Scientist: A methionine near the end of the chain sits at the heart of this site on thioredoxin domain-containing protein 17 from Lepeophtheirus salmonis.

The target is: MKADVHGYEGFLSKVKEMEALGGTLAVLFTGSIDPSSGKSWCPDCVVAEPIVDSVMKDKTEVHFLRVFVGPRDFWKDPQCPFRTNPDTRLKSIPTLIIWKSQSKLDGYDITDPNLIAMLFED

The starting minibinder, 85 residues long, is: MRTVARIIDQVIAAFRAGVRDKEPIIFNLRPAVVYLGYAARDKGARRRRLLRKRAIVTQILLIVLEPGRRPRRGIGRLQRIRRNL

A model of the two together, with the target as the first chain:
């Protein structure tokens, strides 16, 4: 199953639904579209998203959830719930995780398709 | 093991092409060892599979890190790892 969701409450609802399917759940946290520009406010996310999408396209056995974290000022708040939630504890975006595991890719590593693929291959 | 096999094939191709600067290869391999080790805190069969991948990627990294210019020896070792996947 593949899905997109917006905001923290949308994430909580959707990740619970997708977790109930069983198997491996990959979650990409990315910047939202800024309505004034029509573009993502997160340049690093724009670079990483097509790379992640390309790898996950071939992983039909992995559930994939894309989470748009909200406006830039919401994300930059140190009390942002994506940063404080013990199941996410995000320091940066873009970040790709295996849900409920220690597996995480961020920074430069999320742009390496081999790292993405190895993390999610059996 | 499909991605590990692809990495081995890419390193062999780079060695055959006479790549002098190994730093891009080393840079791309180090995070894989770290992240596979991090993921290996999972349990059961998944833990075992991730630890096996980490061990193999570590062997590849050690071959790349060897000093000197012995591309034939490195290629032979990589080919043995590749066959045993």
């Amino acid at each position: 199953m593949k899905a997109d969701v917006h905001g923290y409450e949308g994430f909580l609802s959707k990740v619970k639904e997708m977790e109930a399917l069983g198997g491996t759940l990959a979650v990409l946290f990315t910047g939202s579209i800024d309505p004034s520009s029509g573009k993502s406010w997160c340049p690093d996310c724009v670079v990483a998203e097509p790379i992640v999408d390309s790898v996950m396209k071939d992983k039909t056995e992995v559930h994939f959830l894309r989470v748009f974290v909200g406006p830039r000022d919401f994300w930059k708040d140190p009390q942002c719930p994506f940063r404080t939630n013990p199941d996410t504890r995000l320091k940066s975006i873009p970040t790709l995780i295996i849900w409920k595991s220690q597996s995480k890719l961020d920074g430069y590593d999320i742009t390496d398709p081999n790292l993405i693929a190895m993390l999610f291959e059996d | 093991m499909r991605t590990v096999a692809r990495i081995i094939d890419q390193v062999i191709a780079a060695f055959r092409a006479g790549v002098r600067d190994k730093e891009p290869i080393i840079f791309n391999l180090r995070p894989a060892v770290v992240y596979l080790g991090y993921a290996a805190r999972d349990k059961g069969a998944r833990r075992r599979r991730l630890l096996r991948k980490r061990a193999i990627v570590t062997q590849i990294l050690l071959i790349v890190l060897e000093p000197g210019r012995r591309p034939r020896r490195g290629i032979g070792r990589l080919q043995r790892i590749r066959r045993n996947l």

How do they meet?

Colleague: Every structure and binding change here is computed by a model, and none is measured. That methionine, target M118, lies against binder T3 and I7, their neighbour V4, and L36. Binder helix 2 also reaches target Y108 and D109, while helix 3 meets the target's acidic tail, E121 and D122.

Scientist: Binder R2, in helix 1, sits near the like charge of target K59, and F27, in helix 2, rests on target Y108. Does R2W+F27D help or hurt?

Colleague: It hurts predicted binding, and the mutant has no reliable pose. Losing the aromatic contact may outweigh any relief from repulsion, but the swaps are not separated.

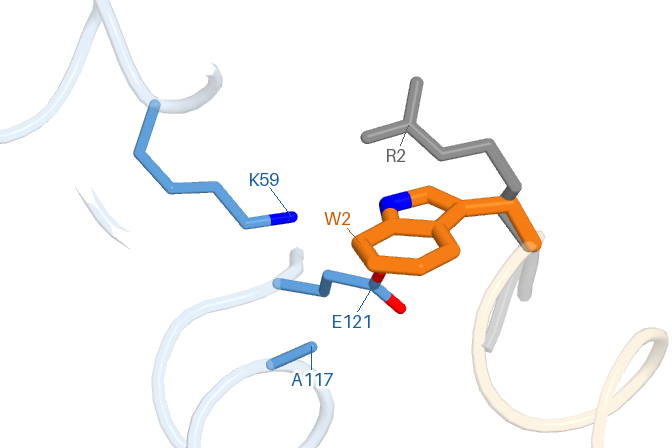
R2W is overlaid on the earlier pose, with the old side chain gray, the new one orange, and target K59, A117 and E121 blue. Each close-up shows one of several predicted models, with close polar atoms joined by dashes; the text follows the consensus of the predictions, so the two can differ.

Scientist: Binder D42, in a loop, grazes target S101, Q102 and S103. Where does D42R land relative to the running best, still the starting design?

Colleague: Below it, in the prediction. No dependable arrangement emerges, so contacts cannot explain the loss.

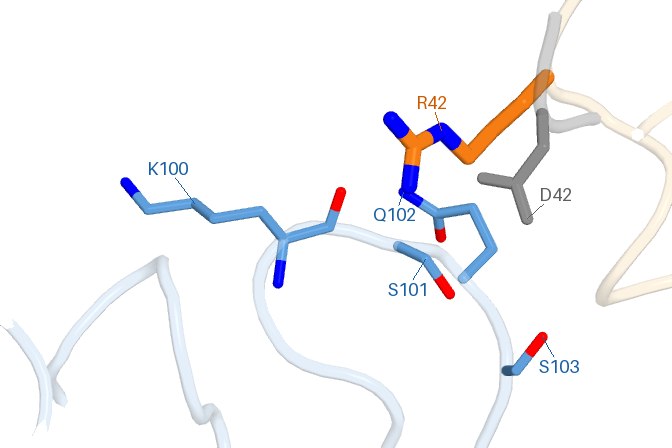
D42R is overlaid on the earlier pose beside target K100, S101, Q102 and S103.

Scientist: Binder P31, in helix 2, brushes target D109 and L115. Does P31R weaken or strengthen the grip?

Colleague: It weakens the predicted grip. Arginine could in principle pair with that aspartate, but the mutant's placement is too uncertain to tell.

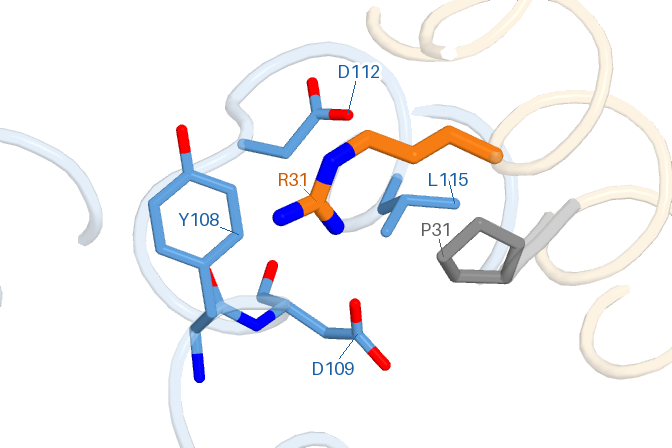
P31R is overlaid on the earlier pose near target Y108, D109, D112 and L115.

Scientist: Binder Y38, in helix 2, skims target Q102, S103 and K104. Say whether Y38S raises binding.

Colleague: It doesn't; it lowers predicted binding and leaves the pose unresolved. The ring may supply useful bulk despite its light contact.

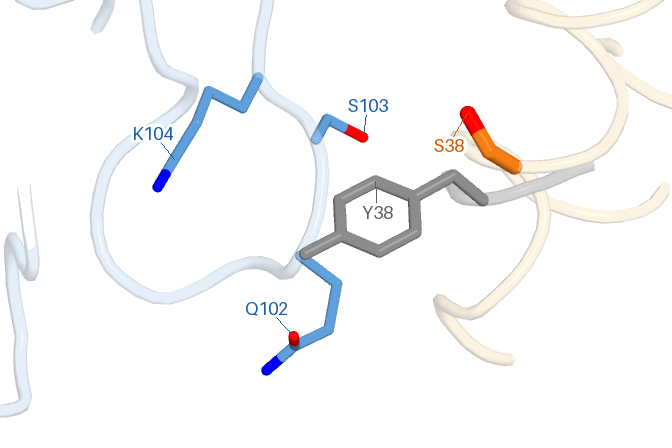
Y38S is shown with target Q102, S103 and K104.

Scientist: Give me a call on Y38E, replacing that same lightly touching ring: keep, cut, or indifferent?

Colleague: Cut; modelled binding worsens, again without a clear pose. Neither a small polar group nor an acid seems to substitute for the ring.

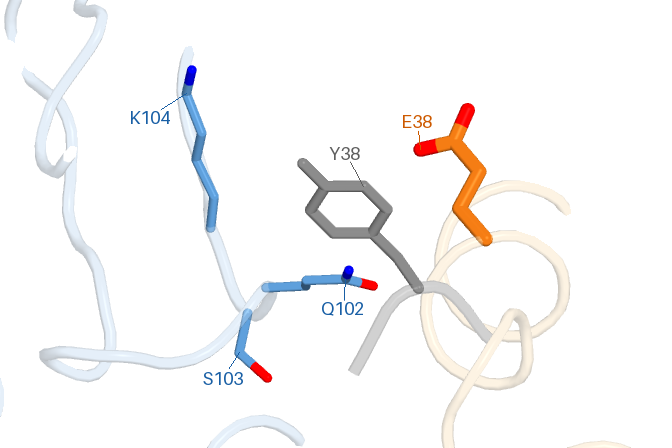
Y38E is shown with target Q102, S103 and K104.

Scientist: Binder A32, in helix 2, grazes target L115 and M118. Binder R46, in helix 3, lies against target I98 and hydrogen-bonds to the target's L119 backbone. Does A32Q+R46I help or hurt?

Colleague: It hurts, by the model's estimate, and the docking is uncertain. Glutamine may crowd the hydrophobic patch, and isoleucine cannot make arginine's hydrogen bond; either could matter.

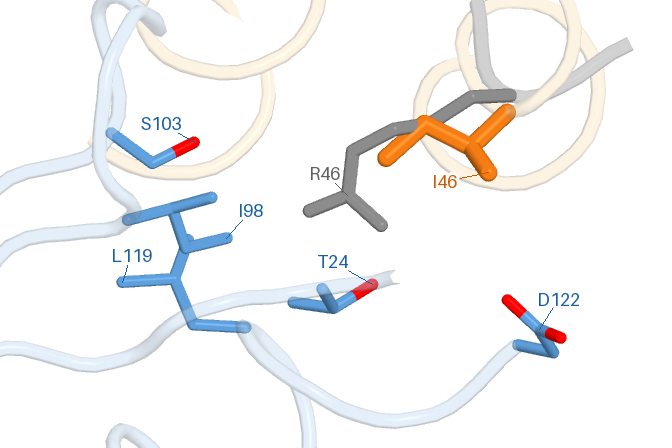
R46I is overlaid on the earlier pose near target I98, L119 and D122.

Scientist: Binder Q10, in helix 1, has no steady partner, while L36, in helix 2, leans on target M118. Where does Q10L+L36R land?

Colleague: Below the running best in predicted binding, with no trustworthy pose. A charge against methionine is a plausible cost, though Q10L may contribute.

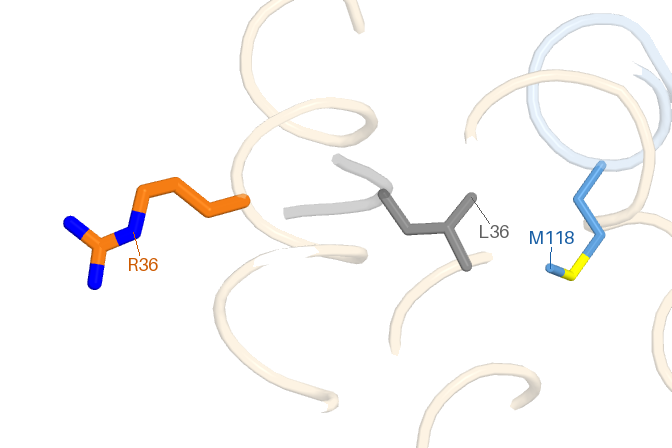
L36R is overlaid on the earlier pose beside target M118.

Scientist: Does A32G+L36M, changing both of those binder neighbours of target M118, weaken or strengthen the grip?

Colleague: It weakens the computed grip, and no settled complex appears. Glycine may loosen the helix, or methionine may fit less well than leucine.

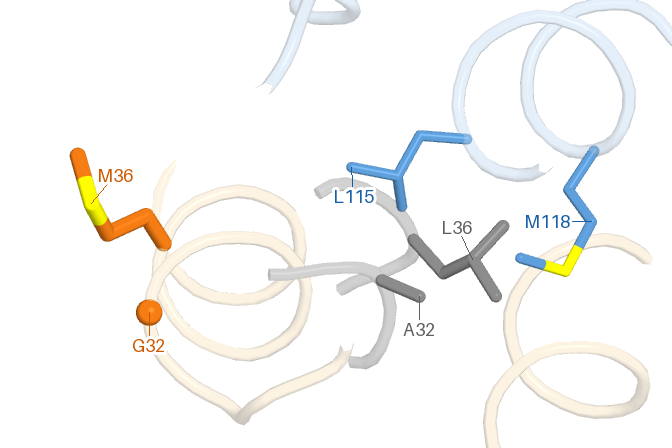
A32G+L36M is overlaid on the earlier pose with target L115 and M118.

Scientist: Binder P31 only brushes target D109 and L115, and L50, in helix 3, has no lasting contact. Say whether P31R+L50M raises binding.

Colleague: It does, by a large predicted margin, making this mutant the running best. R31 forms a salt bridge with target D109, and M50 settles against target D122. Binder Y35 trades its packing against target D109 for M118 and L119, binder K53 gains a salt bridge to target E121, and binder I7 leaves M118.

Since P31R alone loses, L50M matters in this pairing, perhaps by seating the binder so that arginine reaches its partner. Whether L50M would suffice alone is unknown.

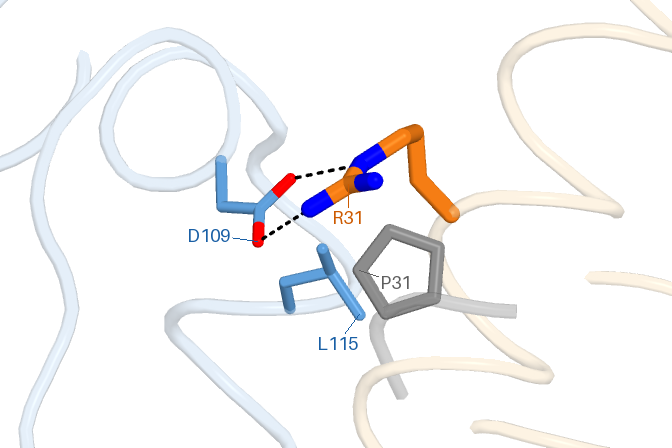
P31R is shown with target D109 and L115.

Scientist: With both swaps carried forward, binder Q10 now hydrogen-bonds to target N114. Does Q10H help or hurt?

Colleague: It hurts predicted binding. Histidine finds no steady partner and may lack glutamine's reach. The binder loop gains contacts around target Q102, but binder Y35 loses target M118, and binder K53 loses its bonds to the acidic tail.

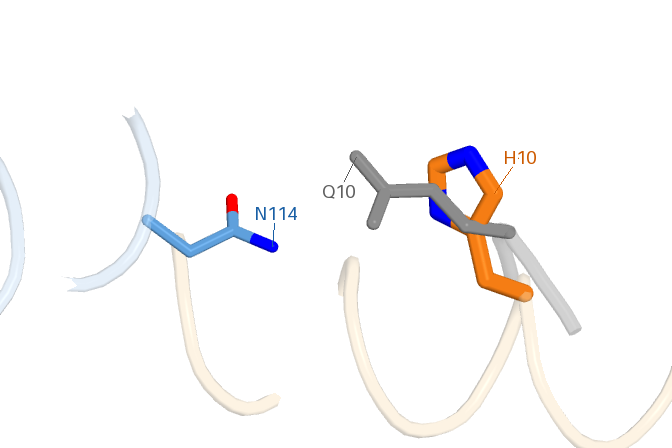
Q10H is shown beside target N114.

Scientist: Binder M1, at the chain's loose start, grazes target E121. Binder T3, in helix 1, nestles against target N114 and M118 and hydrogen-bonds to E121 through both backbone and side chain. Where does M1W+T3Y land?

Colleague: Far below the running best in the model, with no credible pose. Tyrosine may be too large for threonine's niche, though tryptophan could share the blame.

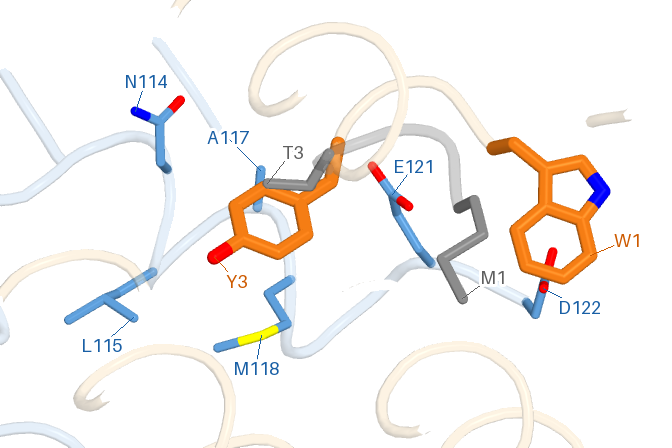
M1W+T3Y is shown with target N114, M118, E121 and their neighbours.

Scientist: Binder D42 has no steady target contact in the running best. What is your call on D42R here: keep, cut, or indifferent?

Colleague: Keep; predicted binding improves, and this becomes the running best. R42 hydrogen-bonds to target S103, and binder R31 adds packing against target D109. The same swap hurts the starting design, so its value probably depends on how P31R+L50M seats the binder.

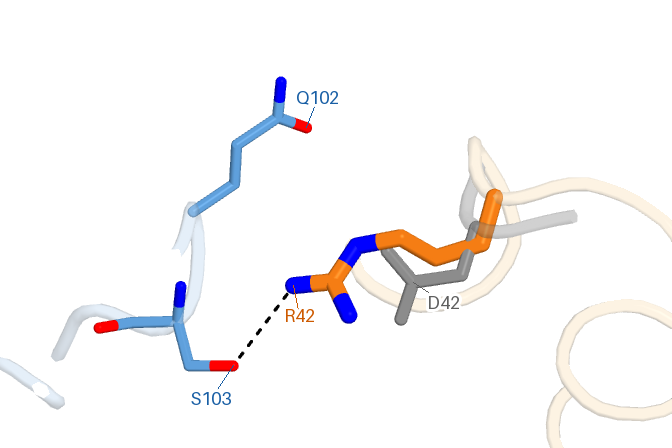
D42R is shown with target Q102 and S103.

Scientist: Binder R46 now forms a salt bridge with target D122. Does R46F weaken or strengthen the grip?

Colleague: It greatly weakens the expected grip, and the pose becomes unreliable. Phenylalanine offers neither charge nor hydrogen bonds, which likely suits this polar spot poorly.

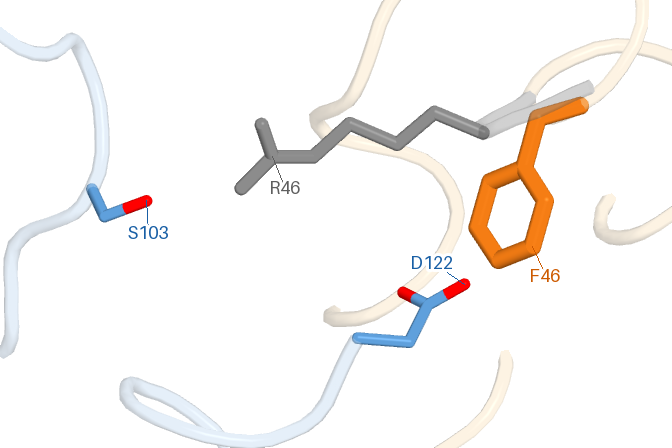
R46F is shown with target S103 and D122.

Scientist: Binder R42 hydrogen-bonds to target S103. Say whether R42Y raises binding.

Colleague: It doesn't; computed binding is about flat, so R42 stays. Tyrosine keeps that bond, rests on target Q102 and bonds to the backbone of both residues. Meanwhile binder R46 exchanges its salt bridge for a hydrogen bond to target S103, and binder K53 loses the target's D122 backbone. Gains and losses may cancel.

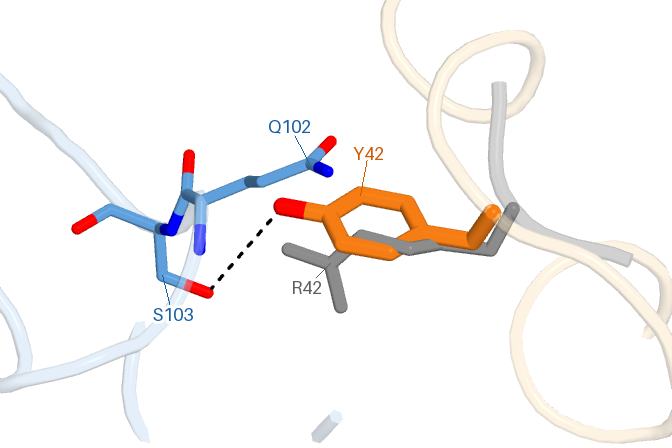
R42Y is shown with target Q102 and S103.

Scientist: Binder N28, in helix 2, scarcely reaches target Y108 and D112. Give me a call on N28R: keep, cut, or indifferent?

Colleague: Keep; modelled binding improves, and N28R joins the running best. Arginine lies against target D112. Its length and positive charge probably suit that acidic surface, although no salt bridge appears.

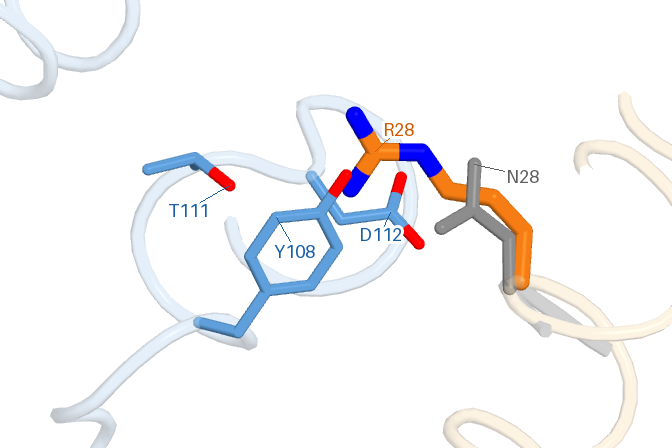
N28R is shown with target Y108, T111 and D112.

Scientist: Binder Q10 still hydrogen-bonds to target N114. Does Q10L on its own help or hurt?

Colleague: It hurts in the prediction. Leucine merely brushes N114. As histidine also loses the hydrogen bond, glutamine's flexible amide seems the better match.

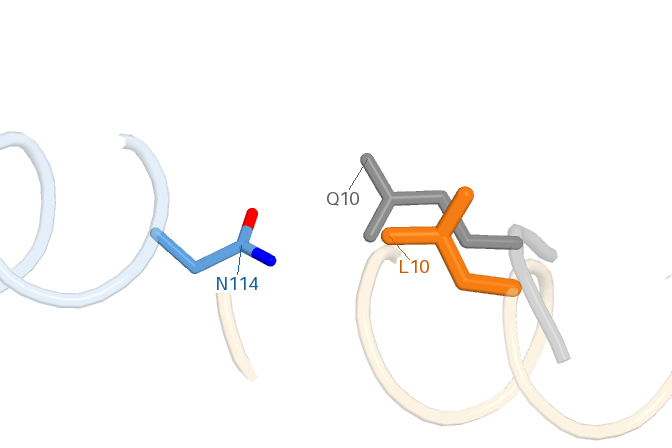
Q10L is shown beside target N114.

Scientist: Binder Y38 grazes target Q102. Binder K53, in helix 3, makes a salt bridge with target E121 and a hydrogen bond to the target's D122 backbone. Where does Y38L+K53L land?

Colleague: Far below the running best in predicted binding, with its placement unresolved. Leucine cannot replace lysine's bonds, but other Y38 swaps hurt on their own, so both changes may count.

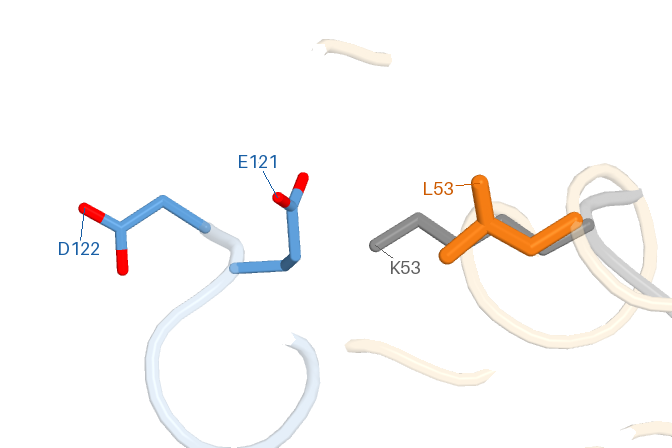
K53L is shown with target E121 and D122.

Scientist: Binder R28 rests on target D112, and K53 holds the target's tail. Does R28Q+K53E weaken or strengthen the grip?

Colleague: It sharply weakens the modelled grip, leaving no convincing pose. Glutamate probably repels the acidic tail, while glutamine removes a helpful arginine; their shares cannot be separated.

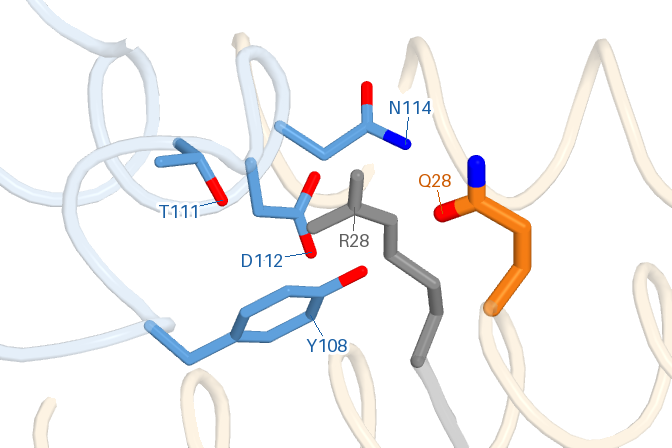
R28Q is overlaid on the earlier pose near target Y108, T111, D112 and N114.

Scientist: Which design is best overall?

Colleague: The one carrying N28R+P31R+D42R+L50M. It is predicted to bind far better than the start, with a confidently modelled interface.

Its sequence is: MRTVARIIDQVIAAFRAGVRDKEPIIFRLRRAVVYLGYAARRKGARRRRMLRKRAIVTQILLIVLEPGRRPRRGIGRLQRIRRNL

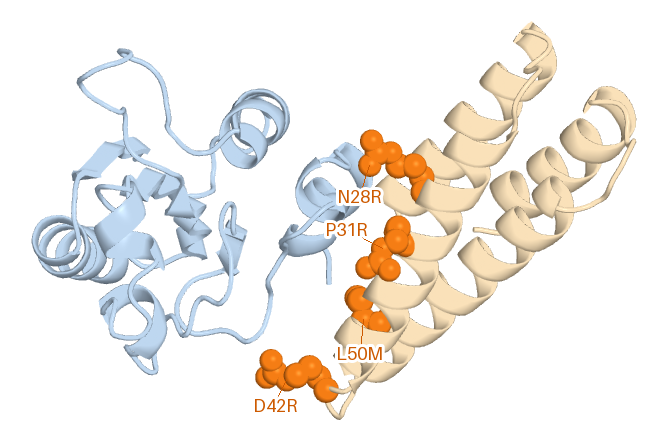
The whole final complex shows the target in pale blue and the binder in pale orange, with side chains changed from the start as orange spheres.

Scientist: What does this target want from a binder?

Colleague: The predictions favor a hydrophobic centre bordered by positive charge. In the centre, binder Y35 covers target L105, L115, M118 and L119, and binder L36 also meets M118. Nearby, binder F27 lies against target Y108. On helix 1, they favor a small polar T3 beside target M118 and E121, and the amide of Q10 for target N114.

Around the border, they favor binder arginines at 28 and 31 for target D112 and D109, and binder R46 and K53 for the acidic tail, with R49 and M50 lying against target D122. Binder position 42 accepts arginine or tyrosine, both hydrogen-bonding to target S103.

They disfavor replacing binder Y38 or Q10, or making position 46 hydrophobic. Paired swaps also suggest avoiding bulk at binder position 3, charge at 27 or 36, and leucine or an acid at 53. Context matters too: the predictions favor R31 only alongside M50, and R42 only once both are in place.